Interface mutants of a nanobody designed against YjbR

Target, the YjbR protein from Hyphomicrobiales: MATSPDDLRRIFLALPGVAESTHHGTMSFMVAKRFLGRIRDEDTVFALRCELDERDFLIEIEPEAFFTTDHYRGYPYVLIRLAAIDAERMAPLVERAWRMAAPKRLIASYDQARAAEG

Starting nanobody: QVQLVESGGGLVQPGGSLRLSCAASGFNFSLYAMNWVRQPPGKGLEWVSGIEPMEDFTTYADSVEGRFTIIRDNDKKMVYLQMTSLKTEDTAVYYCAKDENGATALDEEDLEKISEGQGTQVTVSS

Structure prediction before any mutation:
Amino acid sequence: MATSPDDLRRIFLALPGVAESTHHGTMSFMVAKRFLGRIRDEDTVFALRCELDERDFLIEIEPEAFFTTDHYRGYPYVLIRLAAIDAERMAPLVERAWRMAAPKRLIASYDQARAAEG
Amino acid sequence: QVQLVESGGGLVQPGGSLRLSCAASGFNFSLYAMNWVRQPPGKGLEWVSGIEPMEDFTTYADSVEGRFTIIRDNDKKMVYLQMTSLKTEDTAVYYCAKDENGATALDEEDLEKISEGQGTQVTVSS
């Protein structure tokens, strides 16, 4: 099943401190004023914050879902074809982007709350 | 060795303008968000503005939004802060900072490290 814009909102907004915003006239998400990603290409592609080594690995193993362009190649983002990934697989990628950008105290509170539930 | 060298500060009257510059070296500048922070007299550091390495995404503290503009030049490894409509409460030492996580806003631990630099003094006085 593909990932929809509503799926993206549900996944992103479930993480502490994440806010929806607009970037270049399209849906985007941030945490503590730090950019996480945005939708593109008439809601078919999502640009998500991602370390370069991980991005290159994802593209290598699953080029149907993950790619980059010359415009993005030098920057820490991966492009994701939303039709090729379901929400269940999208969620851990979004959490990893959030951990890259979220304040350390917010991550610690989140991890502590999850440990207490367990 | 990461180096960030701030310049362009000075004495200006309320309502005036200044442009701060930050020259960066020792790291892959285009991969990192860059920030301006400031330390007003007798106060701690406060975050002012941030700019992502791409997507022209900029963020501002509420106190400066609409008056300050952050700009980066990846080819020259420079970040700038164009300040207009300056107020006396903008008086501070201004520092530029690299975000270790590649994001625009800094956490409290990153802010503490910034005060070790030189910064550039902006004084707004009538």

Residues were numbered sequentially along each chain, without an antibody scheme. The target site comprised an aromatic patch (His71, Tyr72, Tyr75, Tyr77), a surface formed by His23, Met30 and Phe35, and basic residues including Lys33, Arg34 and Arg49. All structures and binding changes were computed, and none was checked by measurement. Each mutant was built on and compared with the template, the best design up to that point.

Binder methionine 54, which lay against all four residues of the aromatic patch, was changed to leucine. The mutant showed predicted parity in affinity with the template and was not kept. Leucine lost target Tyr77 but reached the other three rings, apparently an adequate hydrophobic substitute.

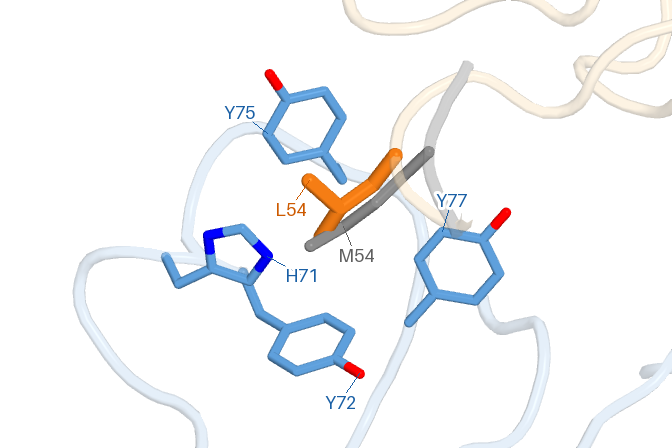
Methionine 54 to leucine, with the old side chain gray, the new one orange, and target His71, Tyr72, Tyr75 and Tyr77 blue. In every panel, a dashed line is a polar contact in that particular model; the text counts only contacts that most of the models share.

Methionine 54 to tyrosine was combined with threonine 104 to aspartate, replacing a threonine hydrogen-bonded to the backbone of target Lys33. The nanobody ended up a weaker predicted binder. It could not be placed reliably, and this mutant alone did not show which mutation was responsible.

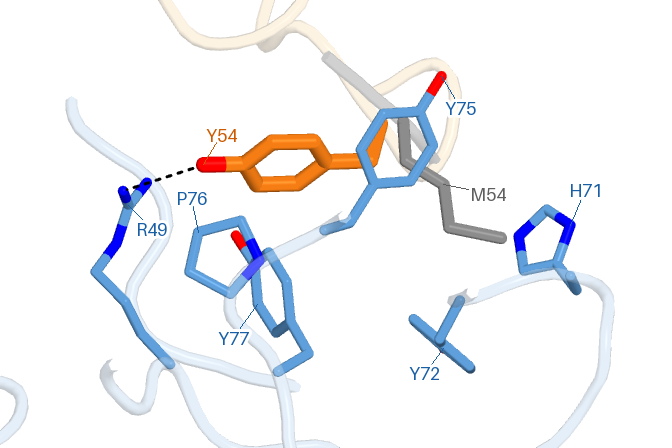
Methionine 54 to tyrosine, with target Arg49, His71, Tyr72, Tyr75 and Tyr77.

Threonine 104 to aspartate was then made alone, again replacing the partner of target Lys33. Modelled binding was stronger, and this mutant became the template. Asp104 rested against target Pro103 and formed a salt bridge with target Arg105, while binder Gly102 gained a backbone hydrogen bond with target Lys104. Negative charge plausibly suited these basic surroundings, and the result implicated the bulky tyrosine in the preceding loss.

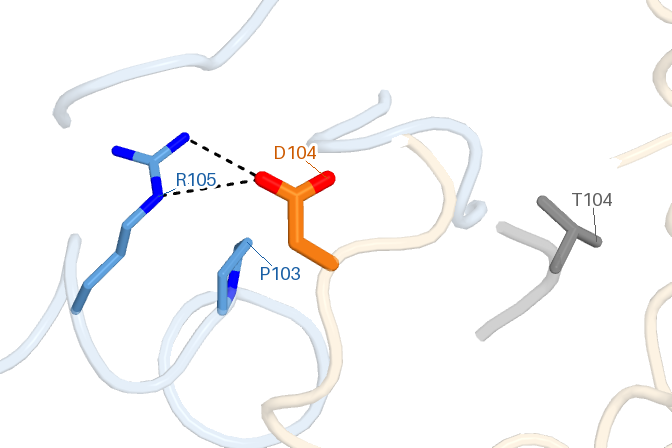
Threonine 104 to aspartate, with the old binder laid onto the new pose beside target Pro103 and Arg105.

Binder threonine 59, which only grazed target Lys33, was changed to phenylalanine. In the prediction, the nanobody appeared to bind far less tightly. No dependable pose emerged, so crowding by the large ring remained a conjecture.

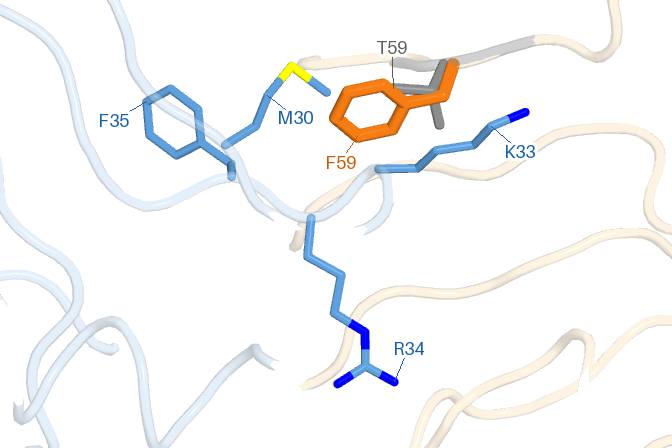
Threonine 59 to phenylalanine, with target Met30, Lys33, Arg34 and Phe35.

Aspartate 104 to tryptophan replaced the binder residue touching target Pro103 and Arg105. Predicted affinity went down sharply. The geometry was uncertain, but a large neutral ring could not form a salt bridge and may have been hard to accommodate.

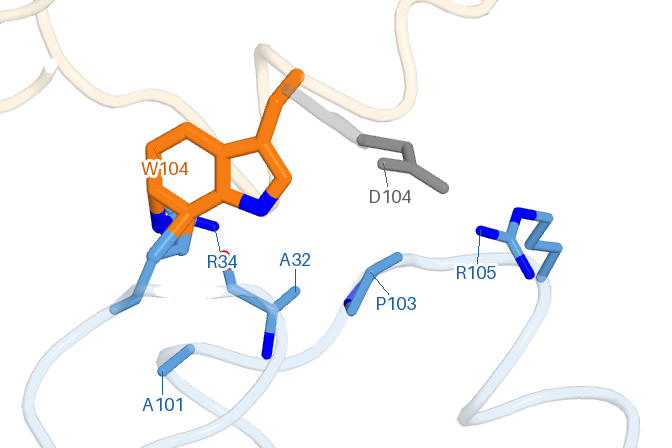
Aspartate 104 to tryptophan, with target Arg34, Pro103 and Arg105.

Binder proline 53, seated against target Tyr75 and Pro76, was changed to aspartate. The result was a large decline in predicted binding, with no trustworthy model of the complex. Placing a charge against these rings and releasing proline's backbone constraint were both possible costs.

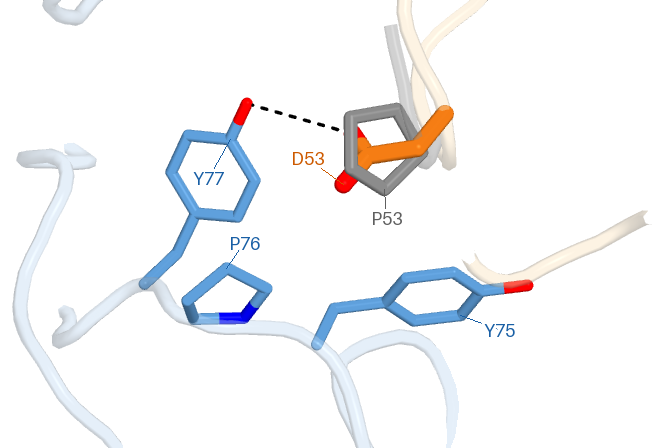
Proline 53 to aspartate, with target Tyr75, Pro76 and Tyr77.

Serine 30 to asparagine altered a binder residue that touched target Tyr75 and hydrogen-bonded to the backbone of target Gly74. The mutant showed a predicted gain in affinity and became the template. Asn30 kept the tyrosine contact but lost the hydrogen bond, while binder Leu31 reached target Pro76. Better local packing may have outweighed the lost bond.

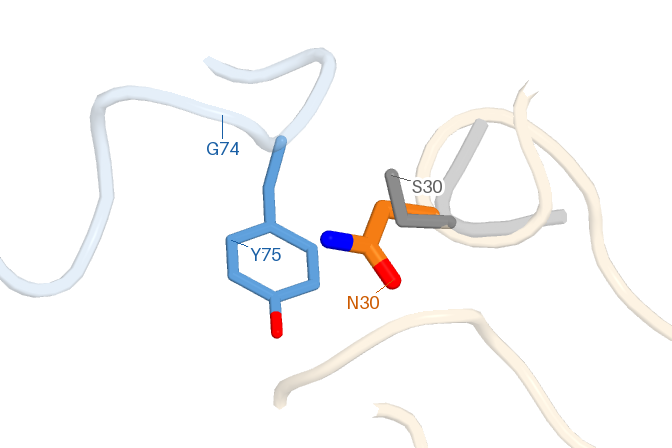
Serine 30 to asparagine, with target Gly74 and Tyr75.

Methionine 54 to glycine replaced the side chain lying in the target's aromatic patch. The nanobody ended up a much weaker predicted binder and could not be positioned with confidence. Lost packing or added flexibility may have been responsible, at least in this sequence background.

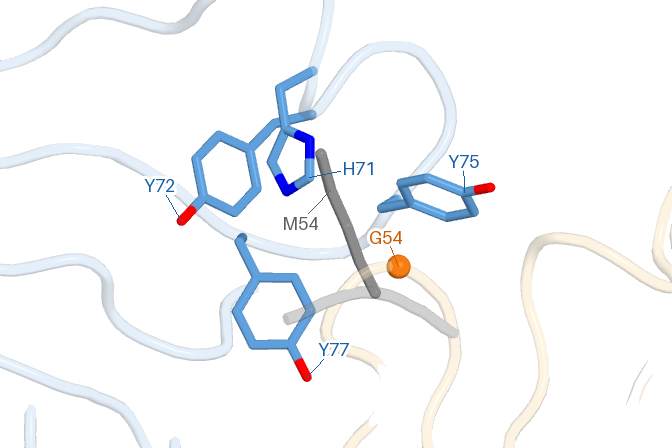
Methionine 54 to glycine, with target His71, Tyr72, Tyr75 and Tyr77.

Alanine 105 to leucine and leucine 106 to aspartate changed two binder residues that had no persistent target contact in the template. Computed binding was stronger, and both mutations were carried forward. Leu105 lay along target Lys33 and Arg34, and Asp106 formed a salt bridge with that lysine. The pair probably exploited both the aliphatic stems and the charge of these basic residues, although neither mutation was tested separately.

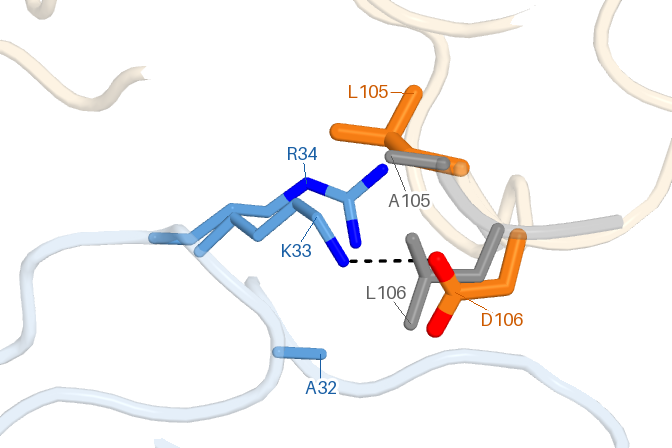
Alanine 105 to leucine and leucine 106 to aspartate, with target Ala32, Lys33 and Arg34.

Binder proline 53, still against target Tyr75 and Pro76, was changed to tryptophan. The modelled nanobody appeared to bind far less tightly. Tryptophan kept both contacts and added target Arg49 and Tyr77, but binder Glu55 lost its hold on target His23, His24 and Phe35. The larger ring seemed to gain its contacts by displacing the surrounding loop.

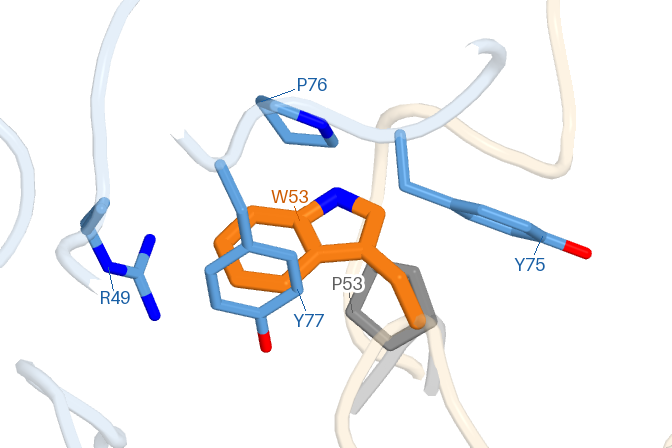
Proline 53 to tryptophan, with target Arg49, Tyr75, Pro76 and Tyr77.

Glutamate 100 to serine was paired with aspartate 104 to glutamate. In this template, binder Glu100 brushed target Arg34, and Asp104 touched target Pro103 without its earlier salt bridge. Predicted affinity went down. Ser100 remained marginal and Glu104 formed a salt bridge with target Arg105, but binder Leu105 lost target Arg34 and binder Asp106 lost target Lys33. The exchange was apparently unfavorable, though neither mutation could be singled out.

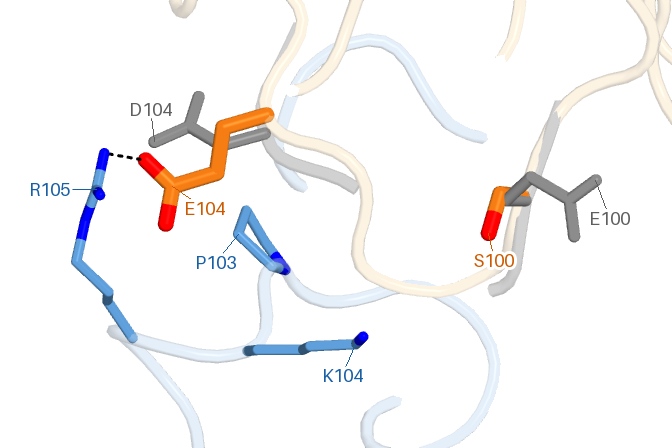
Glutamate 100 to serine and aspartate 104 to glutamate, with target Pro103, Lys104 and Arg105.

Binder methionine 54, in the aromatic patch, was changed to aspartate. This brought a decline in predicted binding. Asp54 touched only target Tyr77, suggesting that a short, charged side chain covered the rings poorly.

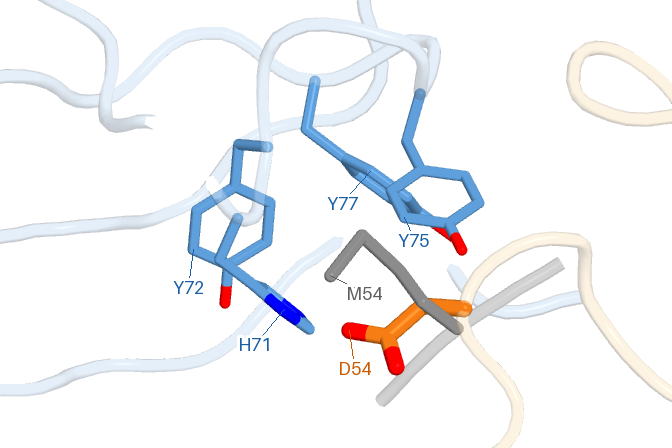
Methionine 54 to aspartate, with target His71, Tyr72, Tyr75 and Tyr77.

Methionine 54 to glycine, in the same patch, was combined with glutamate 100 to lysine, at the edge of target Arg34. Modelled binding was about as strong as in the template, which was retained. The Gly54 backbone hydrogen-bonded to target His71, binder Glu55 reached target Tyr77, and Lys100 scarcely met the target. Loop rearrangement may have compensated, but the contacts did not explain why glycine fared so much better here than alone in the earlier template.

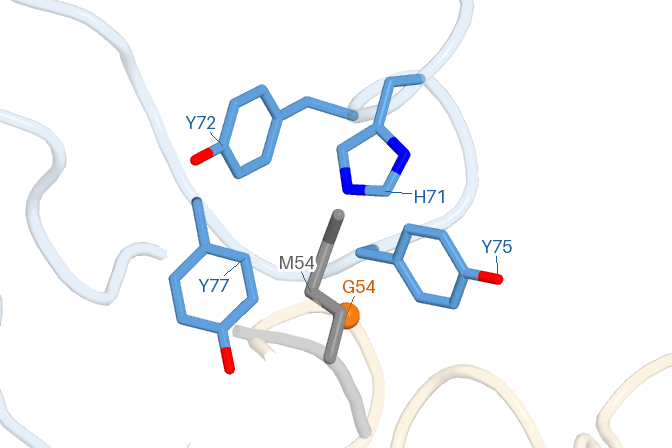
Methionine 54 to glycine in the double mutant, with target His71, Tyr72, Tyr75 and Tyr77.

Methionine 54 to isoleucine again varied the residue facing the four target rings. In the prediction, the nanobody appeared to bind about as tightly, and the template was unchanged. Isoleucine reached all of the rings, consistent with a patch that accepted aliphatic side chains of similar size.

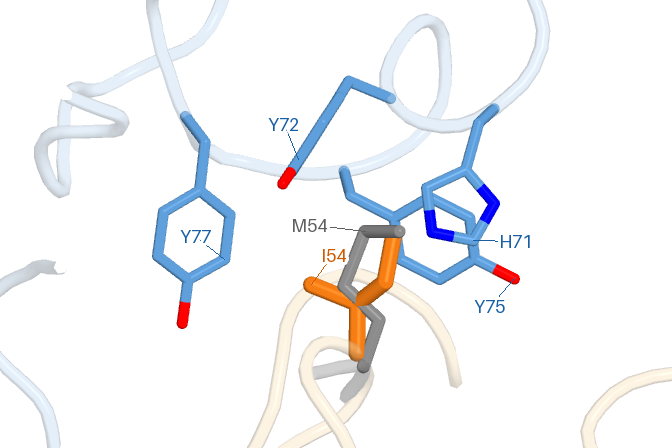
Methionine 54 to isoleucine, with target His71, Tyr72, Tyr75 and Tyr77.

Binder threonine 59, which by now rested against target Lys33, was changed to aspartate. Predicted affinity fell. Asp59 only skimmed target Met30 and Lys33 and formed no salt bridge, so a nearby opposite charge apparently did not replace threonine's packing.

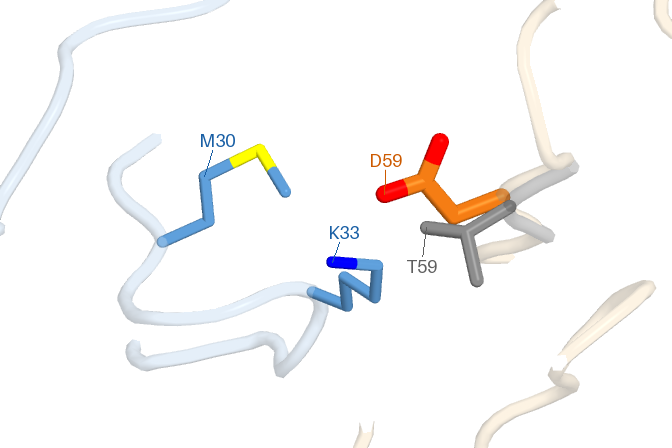
Threonine 59 to aspartate, with target Met30 and Lys33.

Binder phenylalanine 57, which covered target His23, Met30 and Phe35, was changed to isoleucine. This produced no appreciable shift in predicted binding, and phenylalanine was kept. Ile57 lost target Met30 but held the other two contacts, which seemed sufficient.

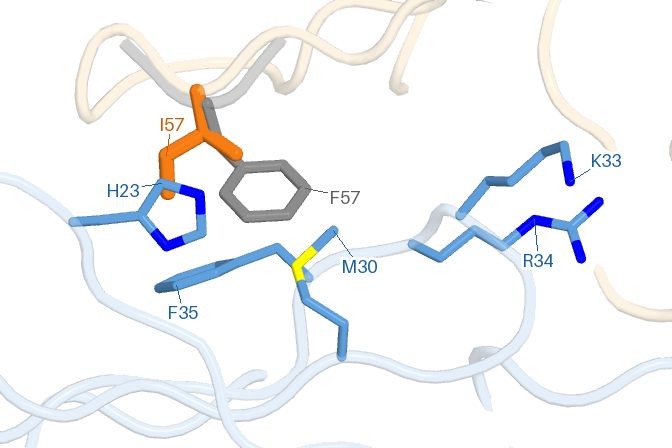
Phenylalanine 57 to isoleucine, with target His23, Met30 and Phe35.

The best design carried serine 30 to asparagine, threonine 104 to aspartate, alanine 105 to leucine and leucine 106 to aspartate. It was predicted to bind far better than the starting nanobody, and its interface was modelled with confidence.

Final nanobody: QVQLVESGGGLVQPGGSLRLSCAASGFNFNLYAMNWVRQPPGKGLEWVSGIEPMEDFTTYADSVEGRFTIIRDNDKKMVYLQMTSLKTEDTAVYYCAKDENGADLDDEEDLEKISEGQGTQVTVSS

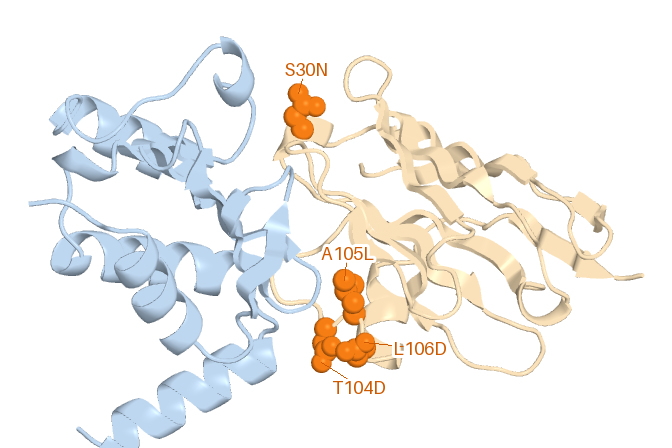
The final complex, with the target pale blue, the binder pale orange and side chains differing from the start as orange spheres.

Overall, the predictions favored nonpolar packing on the target's rings: proline at binder position 53, methionine, leucine or isoleucine at 54, and phenylalanine or isoleucine at 57. Asparagine was preferred to serine at 30, beside target Tyr75. Near the target's basic residues, they favored threonine at 59, aspartate at 104, and leucine at 105 together with aspartate at 106. Binder Glu52, Glu55 and Asp99 formed salt bridges with target Arg49, Arg38 and Arg34, respectively, but were never varied.

The predictions disfavored the large aromatic residues tried at binder positions 53, 59 and 104, and probably tyrosine at 54. Glycine at 54 was tolerated in only one of two backgrounds, and serine at 100 with glutamate at 104 was unfavorable. Despite the site's positive charge, they also argued against aspartate at 53, 54 or 59, where the binder relied on close packing.